Client: The target is a bacterial anti-sigma factor antagonist. What is its binding site like?

Consultant: It is mostly helical, with exposed hydrophobic side chains bordered by polar and charged ones. Every structure and outcome here comes from prediction, with no binding measurements behind it.

Client: The target sequence is: MKLNIKNEEGIVSITIEGNLVGSDNNELNTELQKIIDSGMVKLIVNMKNVAQLDSFALGILATSGSEIESRNGKLKFAELQPFVATLFKMMRMNDLFDIYDTYEEALDSFKK

The starting antibody Fv is: VH: EVQLVQSGAEVKKPGESLKISCKGSGYIFTYYQIHWVRQAPGQRLEWMGSISAVLSNPAYNQKFKDRFVFSLDTSVSTAYLQISSLKAEDTAVYYCARLEGVAFDYWGQGTTVTVSS VL: DIQMTQSPSSVSASVGDRVTITCSASQGDSDILNWYQQKPGKAPKLLIYHVSSLQSGVPSRFSGSGSGTDFTLTISSLQPEDFATYYCQYVDVPLYTFGGGTKLEIK

Modelled complex:
Amino acid sequence: MKLNIKNEEGIVSITIEGNLVGSDNNELNTELQKIIDSGMVKLIVNMKNVAQLDSFALGILATSGSEIESRNGKLKFAELQPFVATLFKMMRMNDLFDIYDTYEEALDSFKK
Amino acid sequence: EVQLVQSGAEVKKPGESLKISCKGSGYIFTYYQIHWVRQAPGQRLEWMGSISAVLSNPAYNQKFKDRFVFSLDTSVSTAYLQISSLKAEDTAVYYCARLEGVAFDYWGQGTTVTVSS
Amino acid sequence: DIQMTQSPSSVSASVGDRVTITCSASQGDSDILNWYQQKPGKAPKLLIYHVSSLQSGVPSRFSGSGSGTDFTLTISSLQPEDFATYYCQYVDVPLYTFGGGTKLEIK
């Protein structure tokens, strides 16, 4: 699993390359915490290249999103593959976070 | 290893209340939903609803919205099912189960509740 | 509301037999269907998730198939430990619906 991180005018975009299972979740958690600790609170997670993730990964994303929200930020998701969208629905992530069909829509949502 | 351990059997009279516990161990409790499932004697499994530490509200099967309350104590990794105003028809085995992905991969041993006068 | 019809309600079979159990959803466009085994006095045990995926530690004689609203559990060669009640579970969030069960008995 690889993380490609960009910062464009205060909006941090994280593109995940590969599945979020097992020990790869530790790297995701570490990188998310670094971004949050640096004061960045407008985040987009692009999931276009993620076919599978386990409940530990979902827990990390939900917990990080709650921390960002407590700092008056937003964690947004884009481009979920069909099975990942099912997992998000199972965890009721749709009730907690904004989910966009495309990265561009997620980006535009911050440019209000 | 993942375990869900439930509180012991209960014998109650109609109108009383009870609270069943379900203690999880061997995993990060707050990352998983706990689901409650009822099985009356000789009957099918019935899904009652779910609770999660990361969600603001429990989800209930409409049949169980009235007298059934789910809660958590995350400091002791424990889920609770509270039943008030017990009726004879509440006689059943009550299970807790953990959701992993799309299915219930670990179940508690069940708590037998008998409501009789 | 989704109704699950599970058939047969009971079946008598011998060790070595092939057994099939079916579940049909009255409606729905979900592809999440799970199978559980329950022995008397015990909690259910997950066998198959997501129609056809075998849970870790479950013998390969168990298999699942289906699509749309119709699903099948197959046990290719019964063993003595397979005599139990089997339940399907259809998941169409936020609802989890169990079938009526199939009791598999020794002939």

Consultant: Numbering runs sequentially along each chain, without an antibody scheme. Binder residues carry VH or VL; all others are the target's.

Client: The first variant has VH p.Glu100Lys, VH p.Gly101Tyr and VL p.Tyr96Ile. Originally, VH Glu100 hydrogen-bonds to Ser55, VH Gly101 grazes Ser55, Leu87 and Met90, and VL Tyr96 rests on Met90. Better, worse or a tie?

Consultant: Far worse, in the prediction. The new tyrosine reaches Leu53, Asp54 and Leu87 and bonds to the Ser55 backbone, but the lysine only brushes Ser55 and the isoleucine leaves Met90. Those losses probably outweigh the gains. The starting design remains the parent, our best so far.

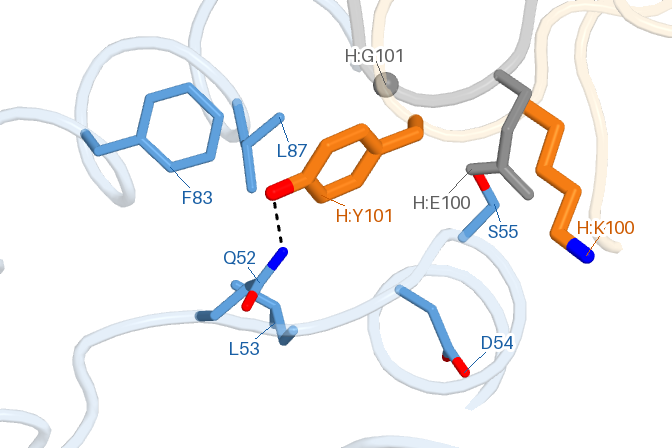
VH p.Gly101Tyr and p.Glu100Lys near Asp54, Ser55 and Leu87, with old side chains gray, new ones orange and target residues blue. Each close-up shows one of several predicted models, with close polar atoms joined by dashes; the text goes by what most predictions agree on, which may be fewer bonds.

Client: Do VH p.Asn57Tyr, p.Pro58Asp and p.Val102Ala cost us binding? The asparagine makes a backbone hydrogen bond with Arg92, the proline skims Arg92, and the valine contacts Phe83 and Met90.

Consultant: Yes, a large loss is predicted. The antibody finds no reliable placement, so contacts cannot explain it. Trimming a hydrophobic side chain or removing proline's rigidity might contribute.

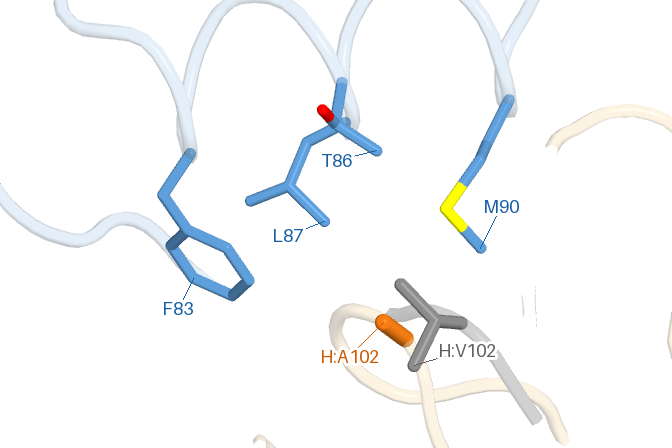
VH p.Val102Ala beside Phe83, Thr86, Leu87 and Met90.

Client: How is binding affected by VH p.Leu99Met and p.Glu100Arg? The leucine lies against Met90, and the glutamate bonds to Ser55.

Consultant: Very negatively, as modelled, and the complex is again uncertain. Arginine reverses the charge and cannot accept hydrogen bonds as glutamate does, which may matter.

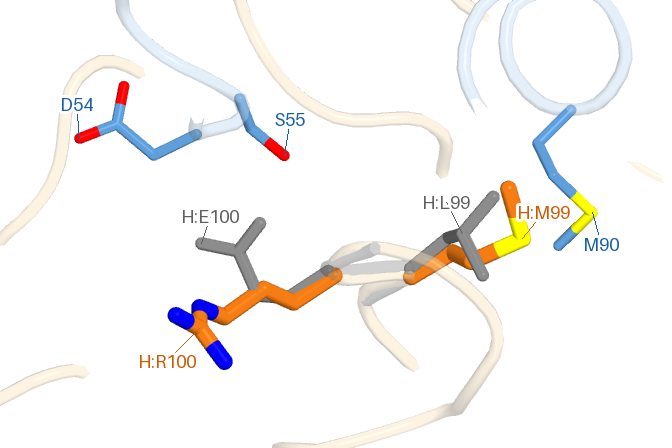
VH p.Glu100Arg and p.Leu99Met, overlaid on the parent's pose near Asp54, Ser55 and Met90.

Client: How does pairing VH p.Glu100Arg with VL p.Val93Ile alter recognition? Alongside the glutamate's bonds to Ser55, that valine touches Lys89 and Met90.

Consultant: Predicted recognition worsens sharply, with no dependable binding arrangement. The arginine is shared with the previous variant, making it a suspect, though it never appears alone.

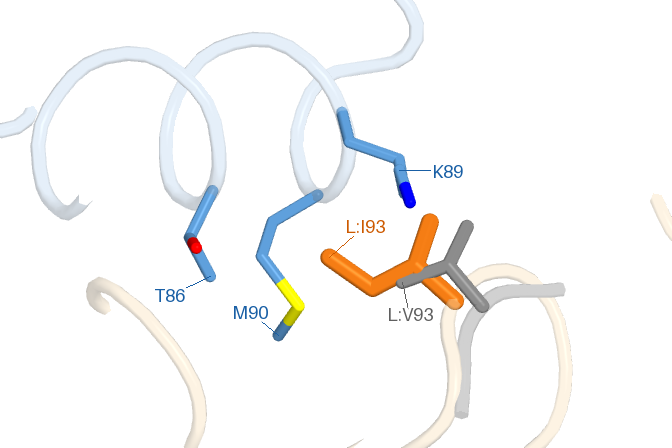
VL p.Val93Ile, overlaid on the parent's pose near Thr86, Lys89 and Met90.

Client: Would VH p.Glu100Leu, VH p.Gly101Trp and VL p.Val93Asp leave binding unaffected? The glutamate holds Ser55, the glycine lightly meets Ser55, Leu87 and Met90, and the valine contacts Lys89 and Met90.

Consultant: No, binding is expected to drop steeply. Without a trustworthy pose I can only infer why: leucine's side chain cannot hydrogen-bond, tryptophan needs room, and aspartate puts charge beside hydrophobic Met90.

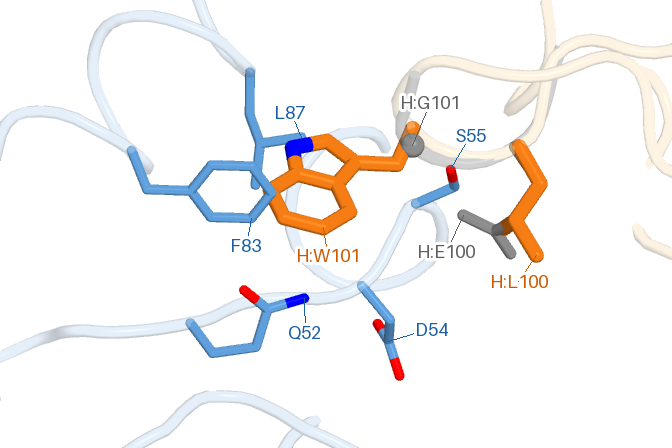
VH p.Gly101Trp and p.Glu100Leu, overlaid on the parent's pose near Asp54, Ser55, Phe83 and Leu87.

Client: What's the verdict on VH p.Tyr31Leu, VH p.Asn57Phe and VL p.Tyr96Phe? VH Tyr31 covers Phe56 and Gly59, VH Asn57 bonds to Arg92, and VL Tyr96 meets Met90.

Consultant: Favourable: predicted binding improves, and this becomes the parent. The leucine keeps only Phe56, VH Phe57 just grazes Arg92, and VL Phe96 stays on Met90. Packing elsewhere against Ala62, Leu96 and Met90 also thins, so the contacts don't account for the gain.

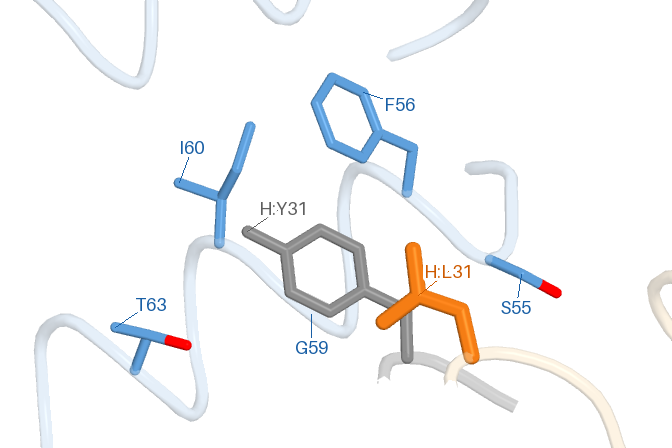
VH p.Tyr31Leu beside Phe56, Gly59, Ile60 and Thr63.

Client: How would you tag VH p.Leu31Met, p.Tyr32Asp and p.Leu55Val: better, worse or tie? The old residues touch Phe56, Ser55 and Arg92, respectively.

Consultant: Worse, by prediction. The methionine trades Phe56 for Gly59, while the aspartate and valine barely reach their partners. Shorter side chains probably loosen the fit, despite added packing on Met90 elsewhere.

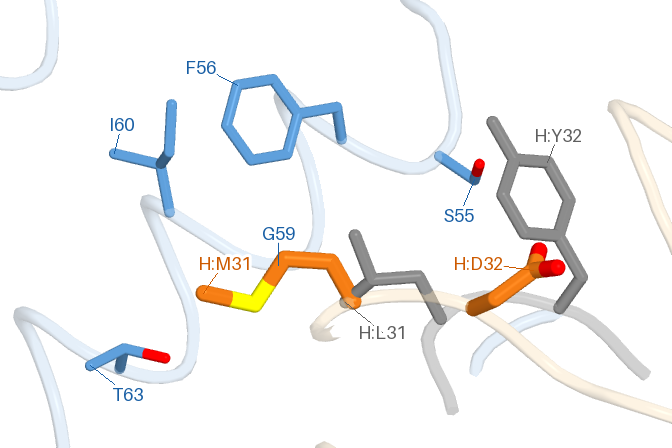
VH p.Leu31Met and p.Tyr32Asp near Ser55, Phe56 and Gly59.

Client: Is there a binding cost to VH p.Leu31His, VH p.Tyr32Leu and VL p.Tyr49Asn? VH Leu31 sits on Phe56 and VH Tyr32 on Ser55; VL Tyr49, in the framework, has no lasting target contact.

Consultant: Yes, a heavy predicted cost. The histidine contacts Phe56 and Gly59, the new leucine contacts Ser55 and Phe56, and the asparagine stays clear. The interface gains contacts, so the explanation may lie elsewhere, perhaps in lost aromatic support for the antibody's loops.

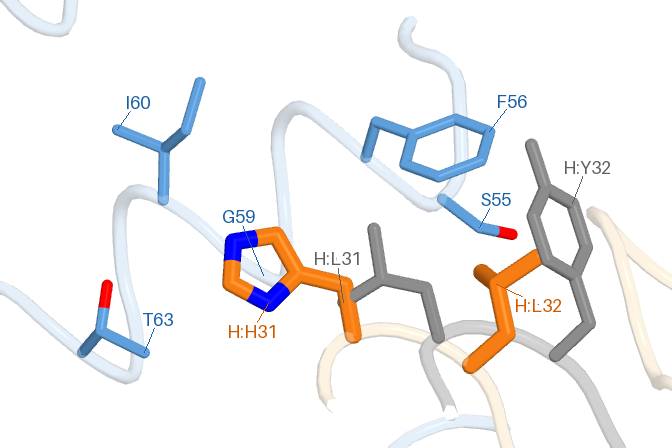
VH p.Leu31His and p.Tyr32Leu near Ser55, Phe56 and Gly59.

Client: What happens to binding with VH p.Leu55Val, VH p.Gly101Asp and VL p.His50Phe? The leucine contacts Arg92, the glycine skims Ser55, Leu87 and Met90, and the histidine meets Phe83.

Consultant: It suffers badly in the prediction. The valine and phenylalanine keep those partners, while the aspartate presses on hydrophobic Leu87. Despite gains elsewhere, VH Glu100 loses its bond to the Ser55 backbone and VH Val102 leaves Phe83, suggesting that the aspartate disturbs their shared loop, CDR-H3.

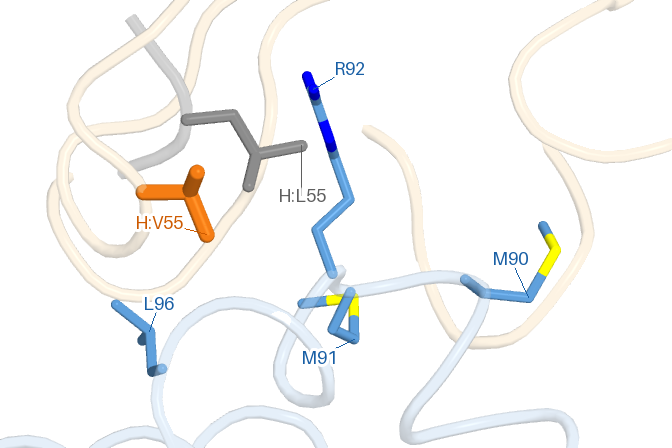
VH p.Leu55Val near Met91, Arg92 and Leu96.

Client: How do VH p.Tyr32Phe and p.Glu100Ser change recognition? The tyrosine leans on Ser55, and the glutamate hydrogen-bonds to it.

Consultant: Modelled recognition is much poorer. The phenylalanine keeps its contact, but the serine scarcely reaches Ser55. Losing the glutamate's bonds seems the likelier cause, although the tyrosine's hydroxyl disappears too.

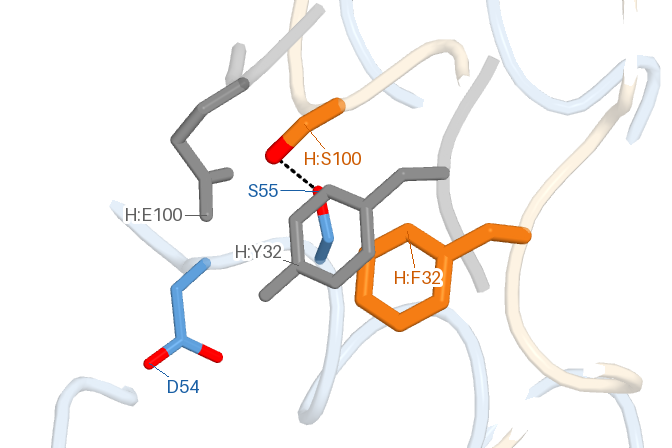
VH p.Glu100Ser and p.Tyr32Phe beside Asp54 and Ser55.

Client: Is it true that VH p.Leu31Trp and VL p.Val93Phe leave binding unchanged? The leucine touches Phe56, and the valine touches Lys89 and Met90.

Consultant: No, predicted binding falls a long way. The tryptophan covers Phe56 and Gly59 and the phenylalanine retains the valine's partners, but VH Ile28 loses Phe56. The bulky rings may crowd their neighbours.

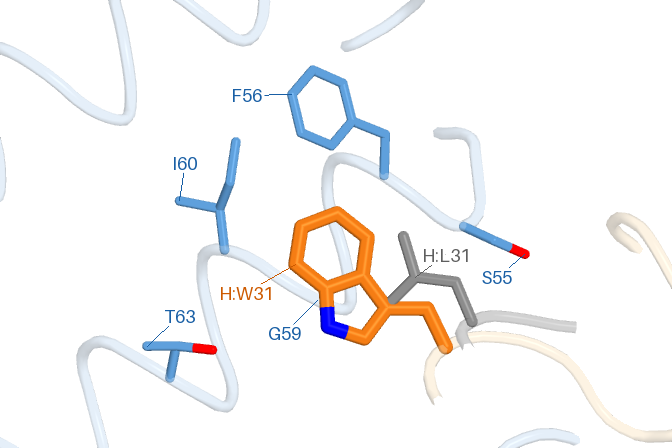
VH p.Leu31Trp near Phe56, Gly59, Ile60 and Thr63.

Client: Your verdict on VH p.Leu55Phe and p.Leu99Gln? Those leucines rest on Arg92 and Met90, respectively.

Consultant: Unfavourable, with far weaker computed binding. The phenylalanine leaves Arg92 for Ala62, Met91 and Met93, and the glutamine hardly touches Met90. A polar amide is probably a poor partner for that methionine, though either replacement could be responsible.

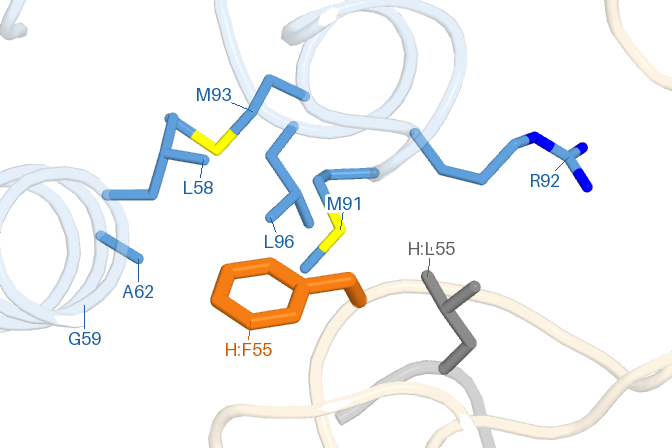
VH p.Leu55Phe among Ala62, Met91, Arg92, Met93 and Leu96.

Client: Better, worse or tie for VH p.Gln33Leu with p.Ser52Trp? The glutamine bonds to the Met90 backbone and contacts Met91; the serine has no consistent partner.

Consultant: Better, as predicted, so this is the new parent. The leucine gives up the hydrogen bond and lies against Met91 and Arg92. The tryptophan reaches Ala62, Met91, Met93 and Leu96, while VH Phe57 gains a backbone bond with Arg92. Covering that hydrophobic patch from a previously idle position plausibly helps, but the credit belongs to the pair.

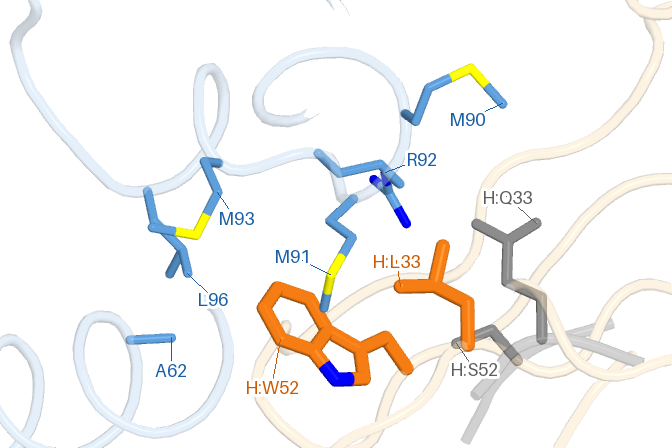
VH p.Gln33Leu and p.Ser52Trp near Ala62, Met91, Arg92, Met93 and Leu96.

Client: Do we lose binding with VH p.Leu33Met, VH p.Leu99Ile and VL p.Val93Ile? VH Leu33 contacts Met91 and Arg92, VH Leu99 contacts Met90, and VL Val93 contacts Lys89 and Met90.

Consultant: Yes, predicted binding weakens. Each replacement keeps the same partners, but VH Trp52 slips off Leu96. Side-chain shape may matter here as well as hydrophobicity.

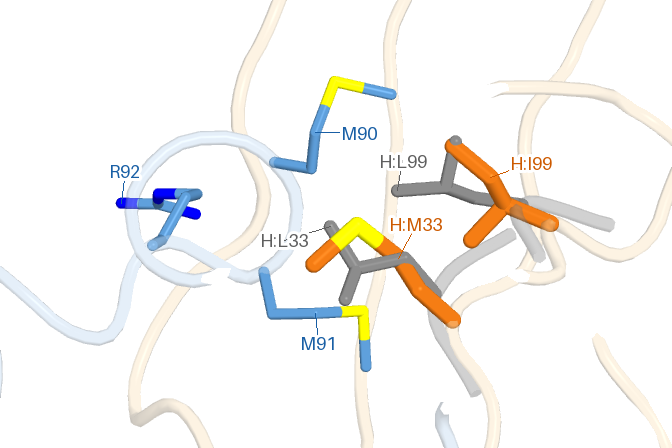
VH p.Leu33Met and p.Leu99Ile beside Met90, Met91 and Arg92.

Client: How does binding respond to VH p.Leu31Tyr, VH p.Phe57Tyr and VL p.Phe96Tyr? The leucine now touches Phe56 and Gly59, VH Phe57 packs against and bonds to Arg92, and VL Phe96 meets Met90.

Consultant: Positively, in the model, and this variant becomes the parent. VH Tyr31 spans Phe56, Gly59, Ile60 and Thr63; the other tyrosines preserve existing contacts. That broader coverage may explain the gain. VH Tyr31 and VL Tyr96 restore starting residues, so their value may depend on their surroundings.

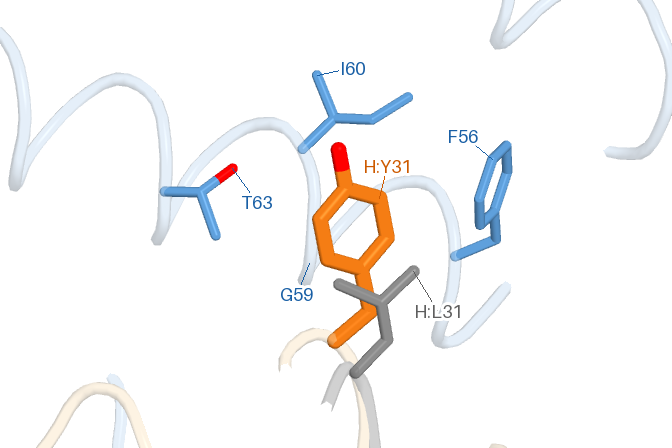
VH p.Leu31Tyr near Phe56, Gly59, Ile60 and Thr63.

Client: How is recognition altered by VH p.Tyr31His, VH p.Gly101Val and VL p.Val91Phe? The tyrosine spans Phe56, Gly59, Ile60 and Thr63, the glycine makes a backbone bond with Ser55, and VL Val91 touches Met90.

Consultant: It worsens greatly in the prediction. The histidine loses Ile60 and Thr63. The new valine keeps the bond and adds Asp54 and Leu87, while the phenylalanine holds Met90 as VL Val93 loses it. Reduced helix coverage and crowding are plausible causes.

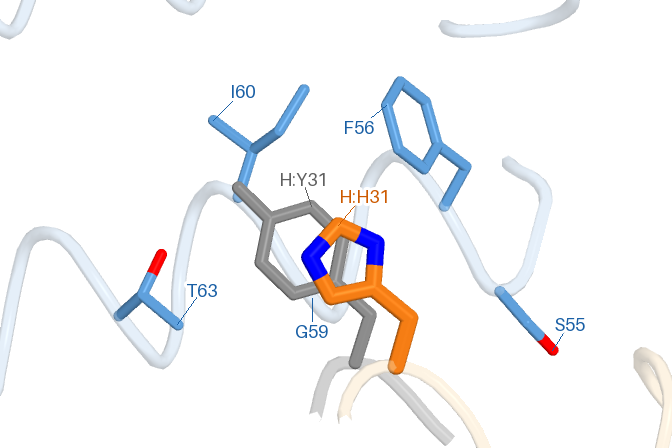
VH p.Tyr31His near Phe56, Gly59, Ile60 and Thr63.

Client: Which design is best overall?

Consultant: The last parent, which differs from the start by VH p.Gln33Leu, p.Ser52Trp and p.Asn57Tyr. It is predicted to bind far better, with a confidently modelled interface.

Its sequence is: VH: EVQLVQSGAEVKKPGESLKISCKGSGYIFTYYLIHWVRQAPGQRLEWMGSIWAVLSYPAYNQKFKDRFVFSLDTSVSTAYLQISSLKAEDTAVYYCARLEGVAFDYWGQGTTVTVSS VL: DIQMTQSPSSVSASVGDRVTITCSASQGDSDILNWYQQKPGKAPKLLIYHVSSLQSGVPSRFSGSGSGTDFTLTISSLQPEDFATYYCQYVDVPLYTFGGGTKLEIK

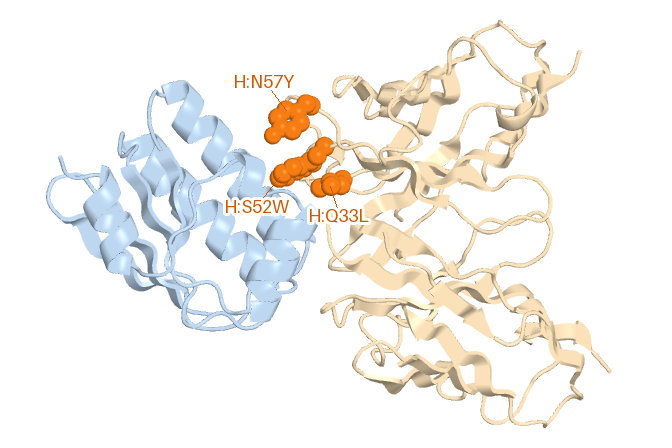
The whole final complex, with the target pale blue, the binder pale orange and side chains that differ from the start as orange spheres.

Client: So what does this target want from a binder?

Consultant: The predictions favour hydrophobic cover around its methionines. VH Trp52 covers Ala62, Met91, Met93 and Leu96, with VH Leu33 beside it. Met90 is surrounded by aliphatic VH Leu99, VH Val102, VL Val91 and VL Val93, plus aromatic VL Tyr96. VH Leu55 and Tyr57 lie against Arg92, and VH Tyr31 spreads its ring along the helix from Phe56 to Thr63. At Ser55, they favour hydrogen bonds from VH Glu100 and the backbone of VH Gly101, with VH Tyr32 alongside.

They disfavour replacing VH Glu100, giving VH Gly101 a side chain, and putting polar groups or extra bulk around Met90. Replacements always come in groups here, so these preferences are inferred, and extra contacts alone do not ensure better predicted binding.